# Nanobody design against an Actinomycetes oxidized purine nucleoside triphosphate hydrolase

Target hydrolase: MTFTPVSLCLLTRTAADGRREVLLGRKKRGFGVGKVVGPGGHVESGESAAEAAARETTEETGLAVAVGDLRAAANVTFRFPAKPAWDMRVAVFTGERFAGEARETEELAPRWYPVDALPIDEMWSDNRLWLPQVLEGRRLDAAFVFAEDGETVAESHVAIVAEDWAE

Starting nanobody, numbered sequentially along the chain: EVQLVESGGGLVQPGGSLRLSCAASGRTFSAALMGWFRQAPGQEREFVALIAPDGKEKDYSDSAKGRFTISRDNAKNTVYLQMNSLKPEDTGVYFCAAIYNIRYGNEYWGQGTQVTVSS

The predicted pose of the binder on its target:
């Protein structure tokens, strides 16, 4: 049983009204079409998880982010017993420093969402169990097992880990 | 960058068989989930079959189960779809896809090959 190595990049900013926002985007095609997700993707050979997070962010949104400005925030494992080829381990990064403006690409329609008003009903079902805590600044490990439909969480485990910011 | 080229489509009578091929070049083929999707005129593209990078796990749509078989040859960077017991409702353009992750990242698609099932 092998896990696809994946990186996810959650960029945040403070809006003019003082609300914190996170950059997410609506998937435009593929299995997850219509879902709101963060920028991310497969970690390639010879690439660190943080490098993949930065690369995918630029490819999908046009924003430039330096690897040194990203902080490791979570490791999330997804298991799909009915579809084991879907198994993935996601390294989640956050960052507050980036350059440029987010733009729509072939894969993703980016948008800034208030952290206190996430579009949870439009996201994959596990996100409600871990994403808000990461955006509050917690570092965590999580594991999810999905039902046969590949969408319903059958088992979950979320554990807060060390609070230091060491990568 | 992945480039995908499908072949093997054609006209066939109901009950017949076709074998589709998809040749891949570019990024590491053996790291991708490879899939087949189809699109009938006036309809959205729909899932047909998916095969894991190592070829061991396969997934099929309900309409494909029992009639279609996906396979891959990683030495040749090629994925196949054997289609048996074809029905008129199988008519459409069949697309090959390279998917490095089902939730995140870019997906890569071929130009498609036409399959027509008609008497």
């Amino acid at each position: 049983m092998t896990f696809t190595p994946v990186s996810l990049c959650l960029l945040t900013r403070t809006a003019a009204d003082g609300r914190r926002e996170v950059l997410l985007g609506r998937k435009k095609r593929g299995f997850g079409v219509g879902k709101v997700v963060g920028p991310g993707g497969h970690v390639e050979s010879g690439e660190s998880a943080a490098e993949a997070a930065a690369r995918e962010t630029t490819e999908e949104t046009g924003l430039a982010v330096a690897v040194g400005d990203l902080r490791a925030a979570a490791n999330v494992t997804f298991r799909f017993p009915a579809k084991p080829a879907w198994d993935m381990r996601v390294a989640v990064f956050t960052g507050e420093r980036f350059a440029g403006e987010a733009r729509e690409t072939e894969e993703l329609a980016p948008r800034w969402y208030p952290v206190d008003a996430l579009p949870i009903d439009e996201m994959w079902s596990d996100n409600r169990l871990w994403l808000p805590q990461v955006l509050e600044g917690r570092r965590l490990d999580a594991a999810f097992v999905f039902a046969e439909d590949g969408e319903t969480v059958a088992e979950s485990h979320v554990a807060i880990v060390a609070e230091d910011w060491a990568e | 960058e992945v480039q995908l080229v499908e072949s093997g489509g054609g006209l066939v009578q109901p009950g017949g068989s076709l074998r589709l091929s998809c040749a891949a070049s570019g990024r590491t083929f053996s790291a991708a989930l490879m899939g087949w999707f189809r699109q009938a005129p006036g309809q959205e593209r729909e899932f047909v079959a998916l095969i894991a990078p190592d070829g061991k796990e396969k997934d099929y749509s309900d309409s494909a189960k029992g009639r279609f078989t996906i396979s891959r040859d990683n030495a040749k960077n090629t994925v196949y779809l054997q289609m048996n017991s074809l029905k008129p409702e199988d008519t459409g353009v069949y697309f090959c896809a390279a998917i490095y992750n089902i939730r995140y990242g870019n997906e890569y698609w071929g130009q498609g090959t036409q399959v027509t099932v008609s008497s």

All structures and binding effects here are computed rather than measured, and may be mistaken.

## The middle of CDR3

What do Y100I/I102L do to the starting nanobody? Its Y100 rests against target H42, and its I102 against target F31, W86 and M88.

Predicted affinity is much lower. I100 still meets H42, but L102 loses M88, and binder R27 no longer lies against target E44. Leucine may fit this hydrophobic patch less well than isoleucine, though either change could be responsible. The start remains the working design.

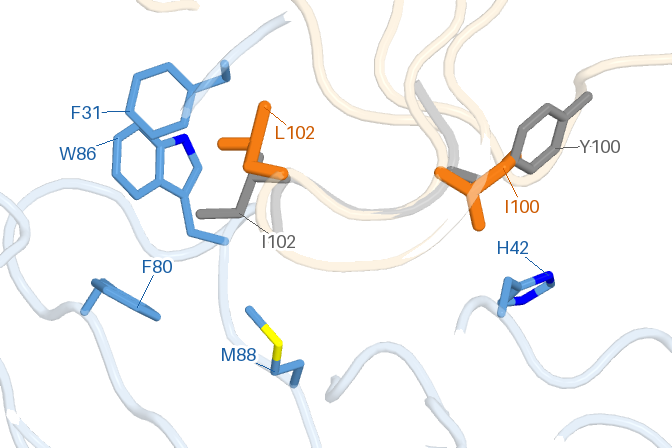
Y100I/I102L near target F31, H42, W86 and M88, with old side chains gray, new ones orange and target residues blue. Each close-up shows one of several predicted models, with close polar atoms joined by dashes; some don't hold up in repeat predictions, and the text doesn't count them.

How does Y104M fare? The nanobody's Y104 sits in a pocket formed by target V6, L8, V37, G40 and M88.

The candidate is predicted to bind far more weakly, and the model cannot place it reliably. Methionine is hydrophobic too, but a flexible chain is probably a poor substitute for a broad, rigid ring.

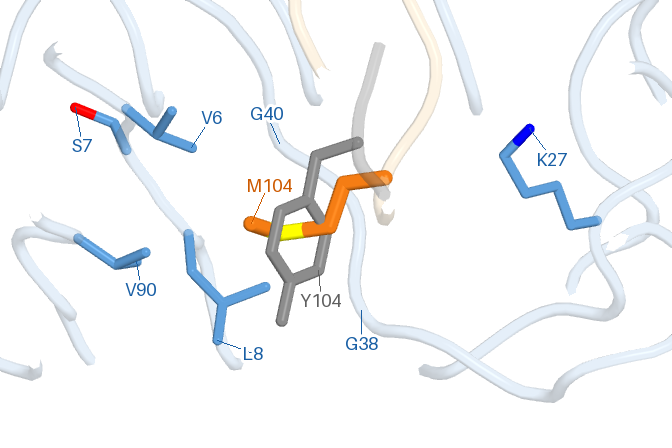
Y104M beside target V6, L8, G38 and G40.

And if Y104R puts a long, charged side chain in place of that same pocket-filling tyrosine?

The predicted loss is large, again without a dependable structure. Arginine has reach and a flat tip, but burying its charge among valine, leucine and methionine is likely to be costly.

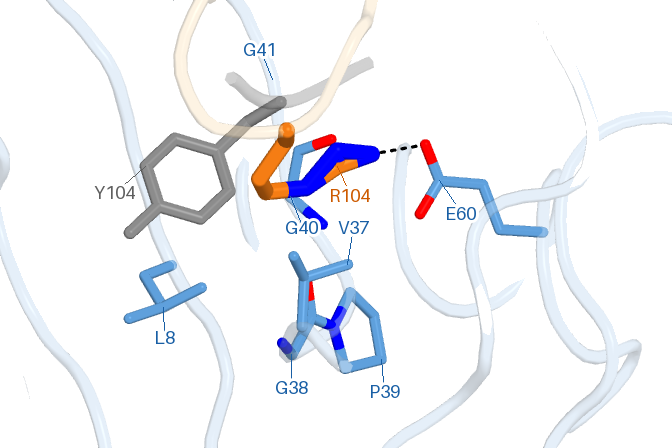
Y104R beside target L8, V37, G40 and E60.

What about Y104E/G105T? Next to the tyrosine, binder G105 forms a hydrogen bond with target G40, backbone to backbone.

This pair is greatly inferior by the score. E104 touches only target G41, while T105 loses the G40 bond, contacts target K27, E60, E107 and L108, and hydrogen-bonds to E60. Those additions apparently cannot make up for the vacated pocket and the lost backbone pairing.

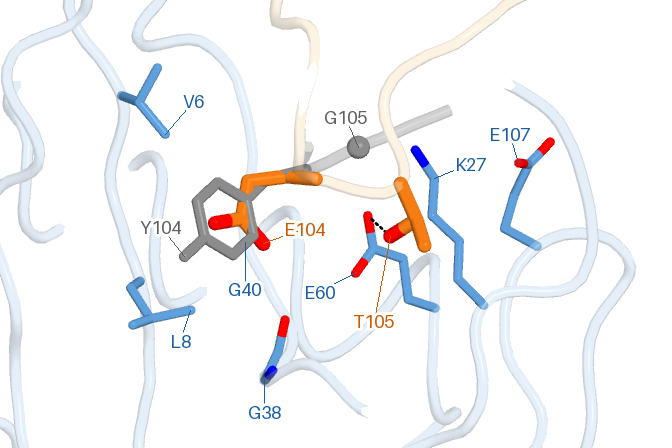
Y104E/G105T among target V6, L8, K27, G40 and E60.

With the tyrosine kept, what does G105Y do to the glycine that pairs with target G40?

It is predicted to impair binding. Y105 reaches target K27, V37, P39, E60, E107 and L108 and hydrogen-bonds to the backbone of V37, but the G40 bond disappears. Glycine probably allows a close backbone approach that is worth more than the added contacts.

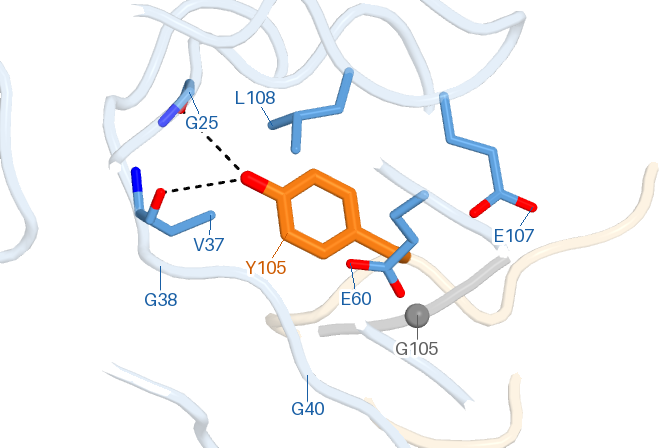
G105Y among target V37, G40, E60, E107 and L108.

## The flanks of the site and the loop tip between them

How does the starting design respond to E57Q/Y100R? Binder E57, in CDR2, lies against target P84, while Y100 touches target H42.

Predicted affinity is higher, and this candidate becomes the working design. Q57 contacts target K83 and A85 and hydrogen-bonds to the A85 backbone. R100 keeps the H42 contact, adds a hydrogen bond to it, and takes over a salt bridge with target E44 from binder R27. Both new side chains can donate hydrogen bonds, which may suit these polar sites, but their contributions cannot be separated.

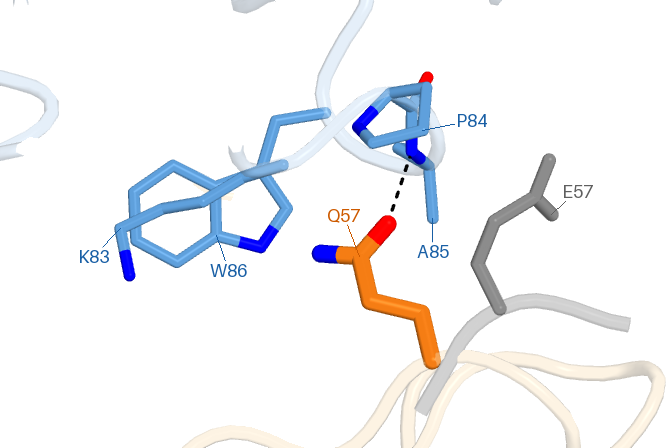
E57Q beside target K83, P84, A85 and W86.

What follows from N106L/E107T? In the working design, N106 hydrogen-bonds to target E59. Binder E107 has a salt bridge with target K27 and backbone hydrogen bonds to target R29 and the target's own E107, whose like charge is close by.

The result is a predicted gain, and both changes are carried forward. L106 lies against target E60 and E107, while T107 only grazes target E107. Relief of charge repulsion, the new leucine contacts, or both may outweigh the lost polar bonds.

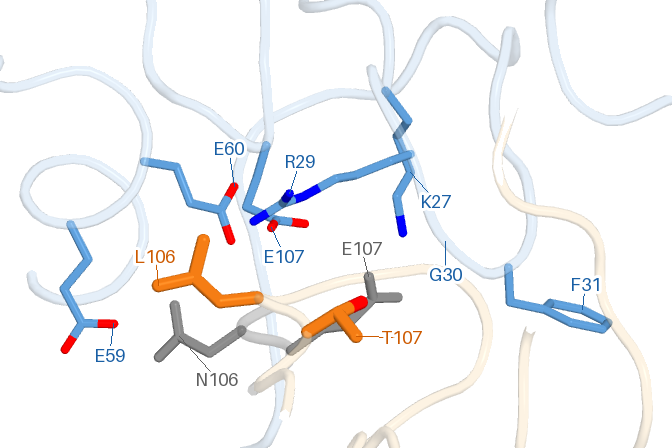
N106L/E107T near target K27, R29, E59, E60 and E107.

What is the effect of I102M/Y104Q? Binder I102 now touches target F31 and W86, and Y104 still fills its pocket.

Binding is predicted to be much weaker, and no trustworthy arrangement of the complex emerges. A polar glutamine in place of the ring could be enough to explain this, given the single changes at 104, so little can be said about M102.

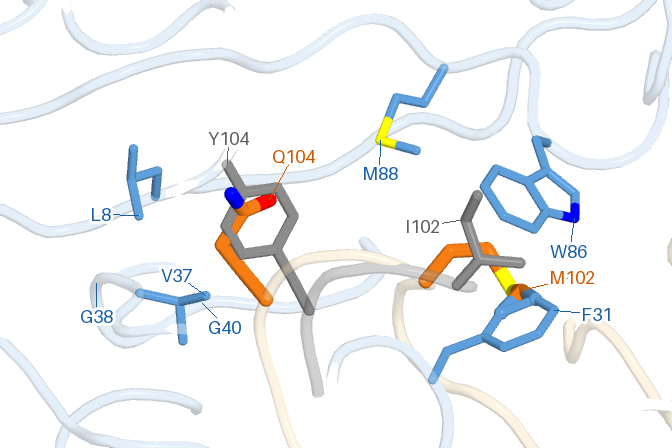
I102M/Y104Q among target L8, F31, V37, W86 and M88.

## CDR1 and CDR2, with the neighbors in CDR3

Does L33F make a difference? This CDR1 leucine only brushes target W86.

The candidate is predicted to bind more tightly, so F33 joins the working design. It lies against both A85 and W86 of the target, although binder F37 loses contact with target F31, and binder L50 with W86. The larger ring probably fills space that leucine left open beside the tryptophan.

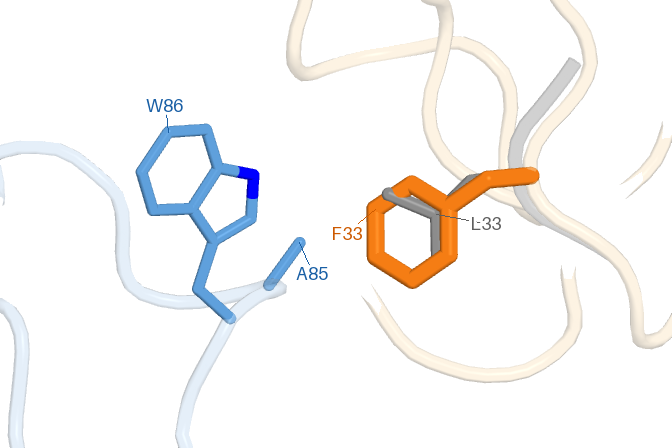
L33F beside target A85 and W86.

How does G105H compare with the glycine, whose backbone is still bonded to target G40?

Predicted affinity is lower, and glycine stays. H105 hydrogen-bonds to target K27 and the backbone of F31, but gives up the G40 bond. As with tyrosine, a side chain here seems to disrupt the backbone pairing.

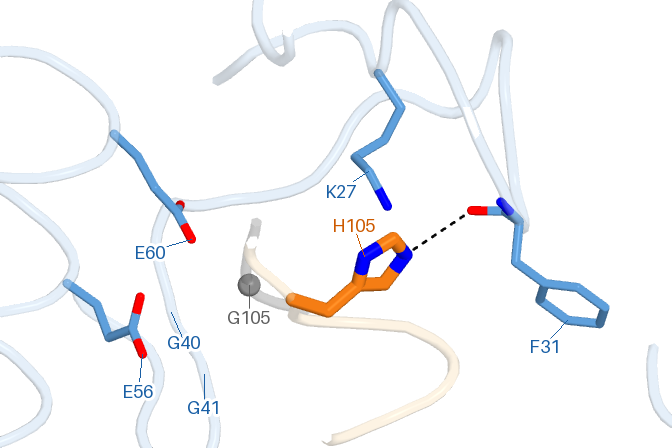
G105H near target K27, F31, G40 and E60.

What comes of L50P/L106K? Binder L50, at the start of CDR2, touches target F31, and L106 rests on target E60 and E107.

Together they are predicted to impair binding severely. P50 hardly reaches F31, and K106 makes only slight contact with the two glutamates, without a salt bridge. Binder F47 also loses F31, and Q57 loses target A85. Proline may distort the strand that supports CDR2, though the lysine could share the blame.

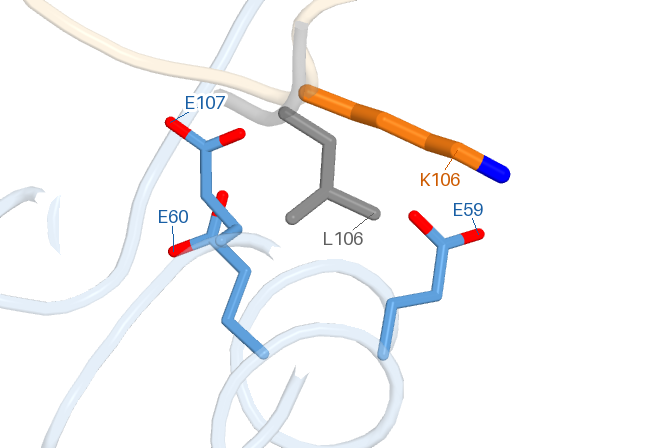
L106K near target E59, E60 and E107.

## CDR3 from target H42 to D126

Does R100K matter? The binder's arginine touches and hydrogen-bonds to target H42, and forms a salt bridge with target E44.

Predicted affinity is essentially unchanged, and the working design keeps arginine. K100 contacts both residues and preserves the salt bridge, without the H42 hydrogen bond. This suggests that a positive charge reaching E44 counts for more than that bond.

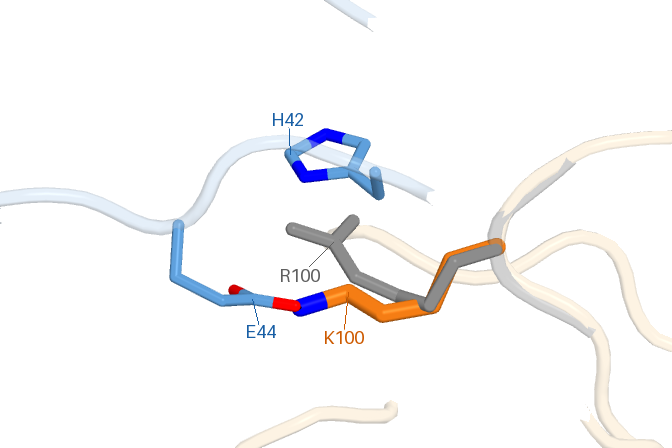
R100K beside target H42 and E44.

What happens with N101L, where the binder's asparagine lies against target M88?

This candidate is inferior by the score. L101 touches more of the target, namely V6, G41, H42 and M88, while binder F47 loses target F31. The contacts offer no clear explanation, though leucine may nudge the loop out of position.

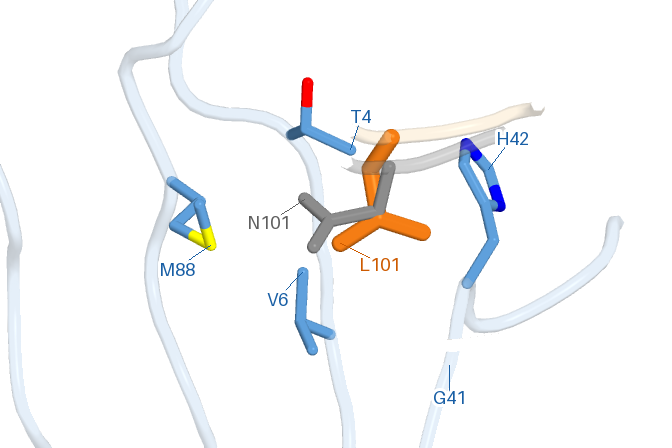
N101L among target T4, V6, G41, H42 and M88.

Where do R103G/L106N lead? Binder R103 runs along target F78, M88 and W124, forms a salt bridge with D126 and has a backbone hydrogen bond to K27. L106 contacts target E60 and E107.

They bring a large predicted loss, leaving the binding mode uncertain. Asparagine at 106 was compatible with a defined complex in the starting design, so removing the arginine's hydrophobic stem and charged tip is the likelier cause.

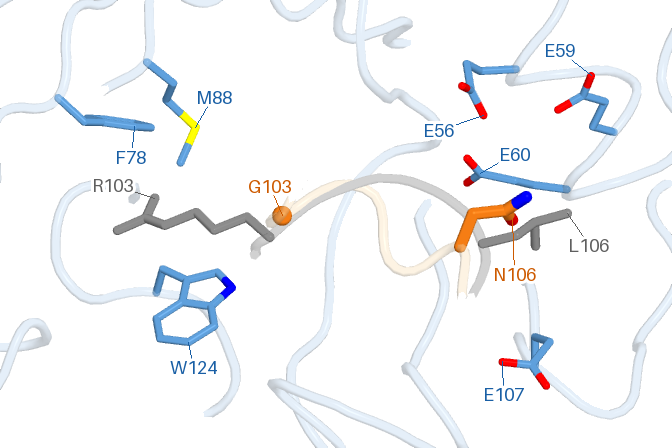
R103G/L106N laid onto the earlier design's pose, near target E60, F78, M88, E107 and W124.

How do Y104E/T107R turn out? Binder Y104 occupies the pocket by target V6 and L8, whereas T107 makes only glancing contact with target G30 and E107.

Predicted affinity is far lower, and the model settles on no reliable placement. A carboxylate probably suits the largely nonpolar pocket poorly, which could mask any effect of R107.

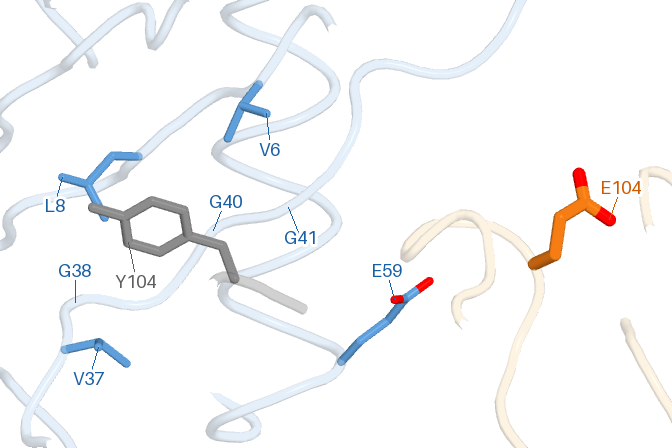
Y104E laid onto the earlier design's pose, near target V6, L8, V37 and G40.

What is the result of N101G/R103G? Both binder residues touch target M88, and R103 also reaches F78, W124 and D126.

The candidate is predicted to bind much more weakly, and its position on the target is unresolved. Two glycines remove those side-chain contacts and probably make the loop more flexible as well.

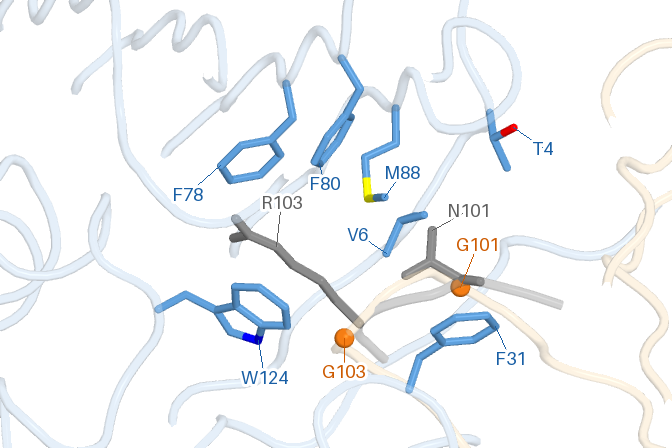
N101G/R103G among target V6, F78, M88 and W124.

What if R103Y/Y104T move the tyrosine one place along? Binder R103 spans target F78, M88, W124 and D126, with Y104 in the adjacent pocket.

The predicted loss is substantial. Y103 keeps the three hydrophobic contacts and hydrogen-bonds to target D126 and N127, but cannot form the salt bridge. T104 bonds to the target's G38 backbone and touches L8 and G40, losing V6, V37 and M88. The underfilled pocket may be explanation enough, so the effect of Y103 alone is unknown.

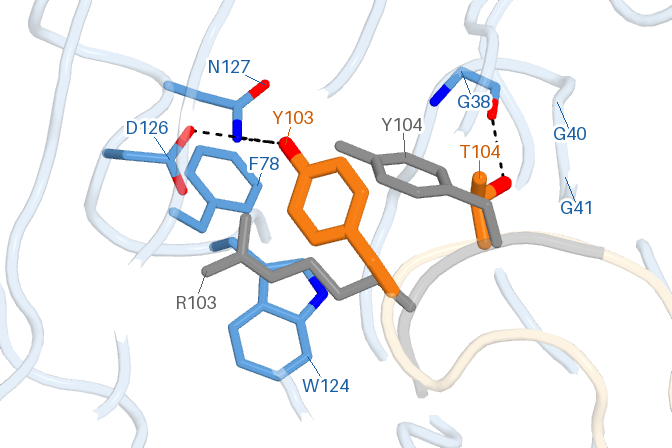
R103Y/Y104T near target G38, G40, F78, W124, D126 and N127.

What do I102N/T107E bring? Binder I102 sits against target F31, W86 and M88, while T107 skims target G30 and E107.

Predicted affinity is sharply lower. N102 touches target F80 and W86 but loses F31 and M88. The restored glutamate regains its salt bridge with target K27, along with the like charge of target E107 nearby, and binder R103 loses its bridge to target D126. A polar group in the hydrophobic patch and renewed repulsion may both contribute.

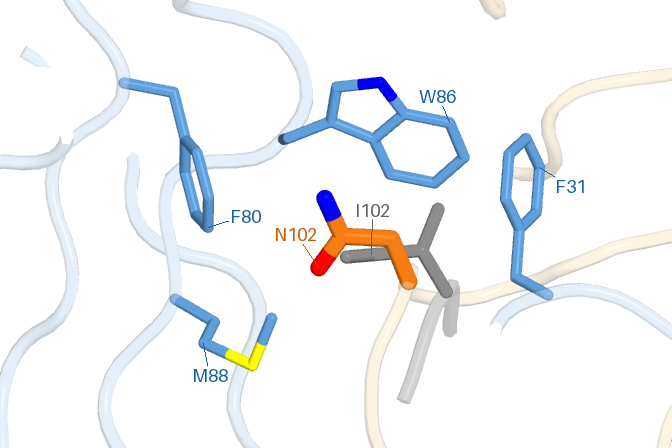
I102N beside target F31, F80, W86 and M88.

## What this target wants from a binder

The best design overall carries L33F/E57Q/Y100R/N106L/E107T. It is predicted to bind far more tightly than the start, with a confidently modelled interface.

Final nanobody: EVQLVESGGGLVQPGGSLRLSCAASGRTFSAAFMGWFRQAPGQEREFVALIAPDGKQKDYSDSAKGRFTISRDNAKNTVYLQMNSLKPEDTGVYFCAAIRNIRYGLTYWGQGTQVTVSS

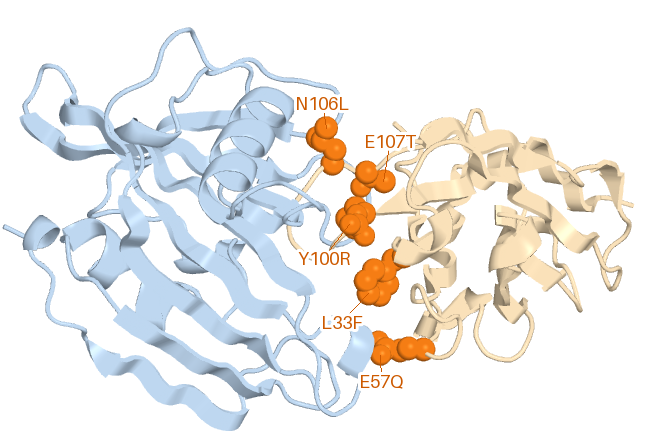
The final complex, with the target pale blue, the binder pale orange and side chains that differ from the start as orange spheres.

The predictions favor keeping the center of CDR3 intact. The clearest case is binder Y104, whose ring fills the pocket of target V6, L8, V37, G40 and M88, with G105 beside it pairing with the G40 backbone. Asparagine is preferred to leucine at 101. Hydrophobic I102 against target F31, W86 and M88, and long, positive R103 reaching past F78 and W124 to D126, also appear important, although they were only altered alongside other residues.

Around that core, the predictions favor an aromatic ring at binder position 33 against target W86, and arginine or lysine at 100 facing target E44. Q57 by the target's A85 backbone, and L106 with an uncharged T107 near target E60 and E107, each have support only as part of a paired change.

The predictions argue against non-aromatic replacements at binder position 104 and bulky side chains at 105. Less certainly, they disfavor glycine at 103, a polar residue at 102, proline at 50 and an acid at 107. Extra contacts alone bring no assurance of a predicted gain, especially when they displace the backbone bond to target G40.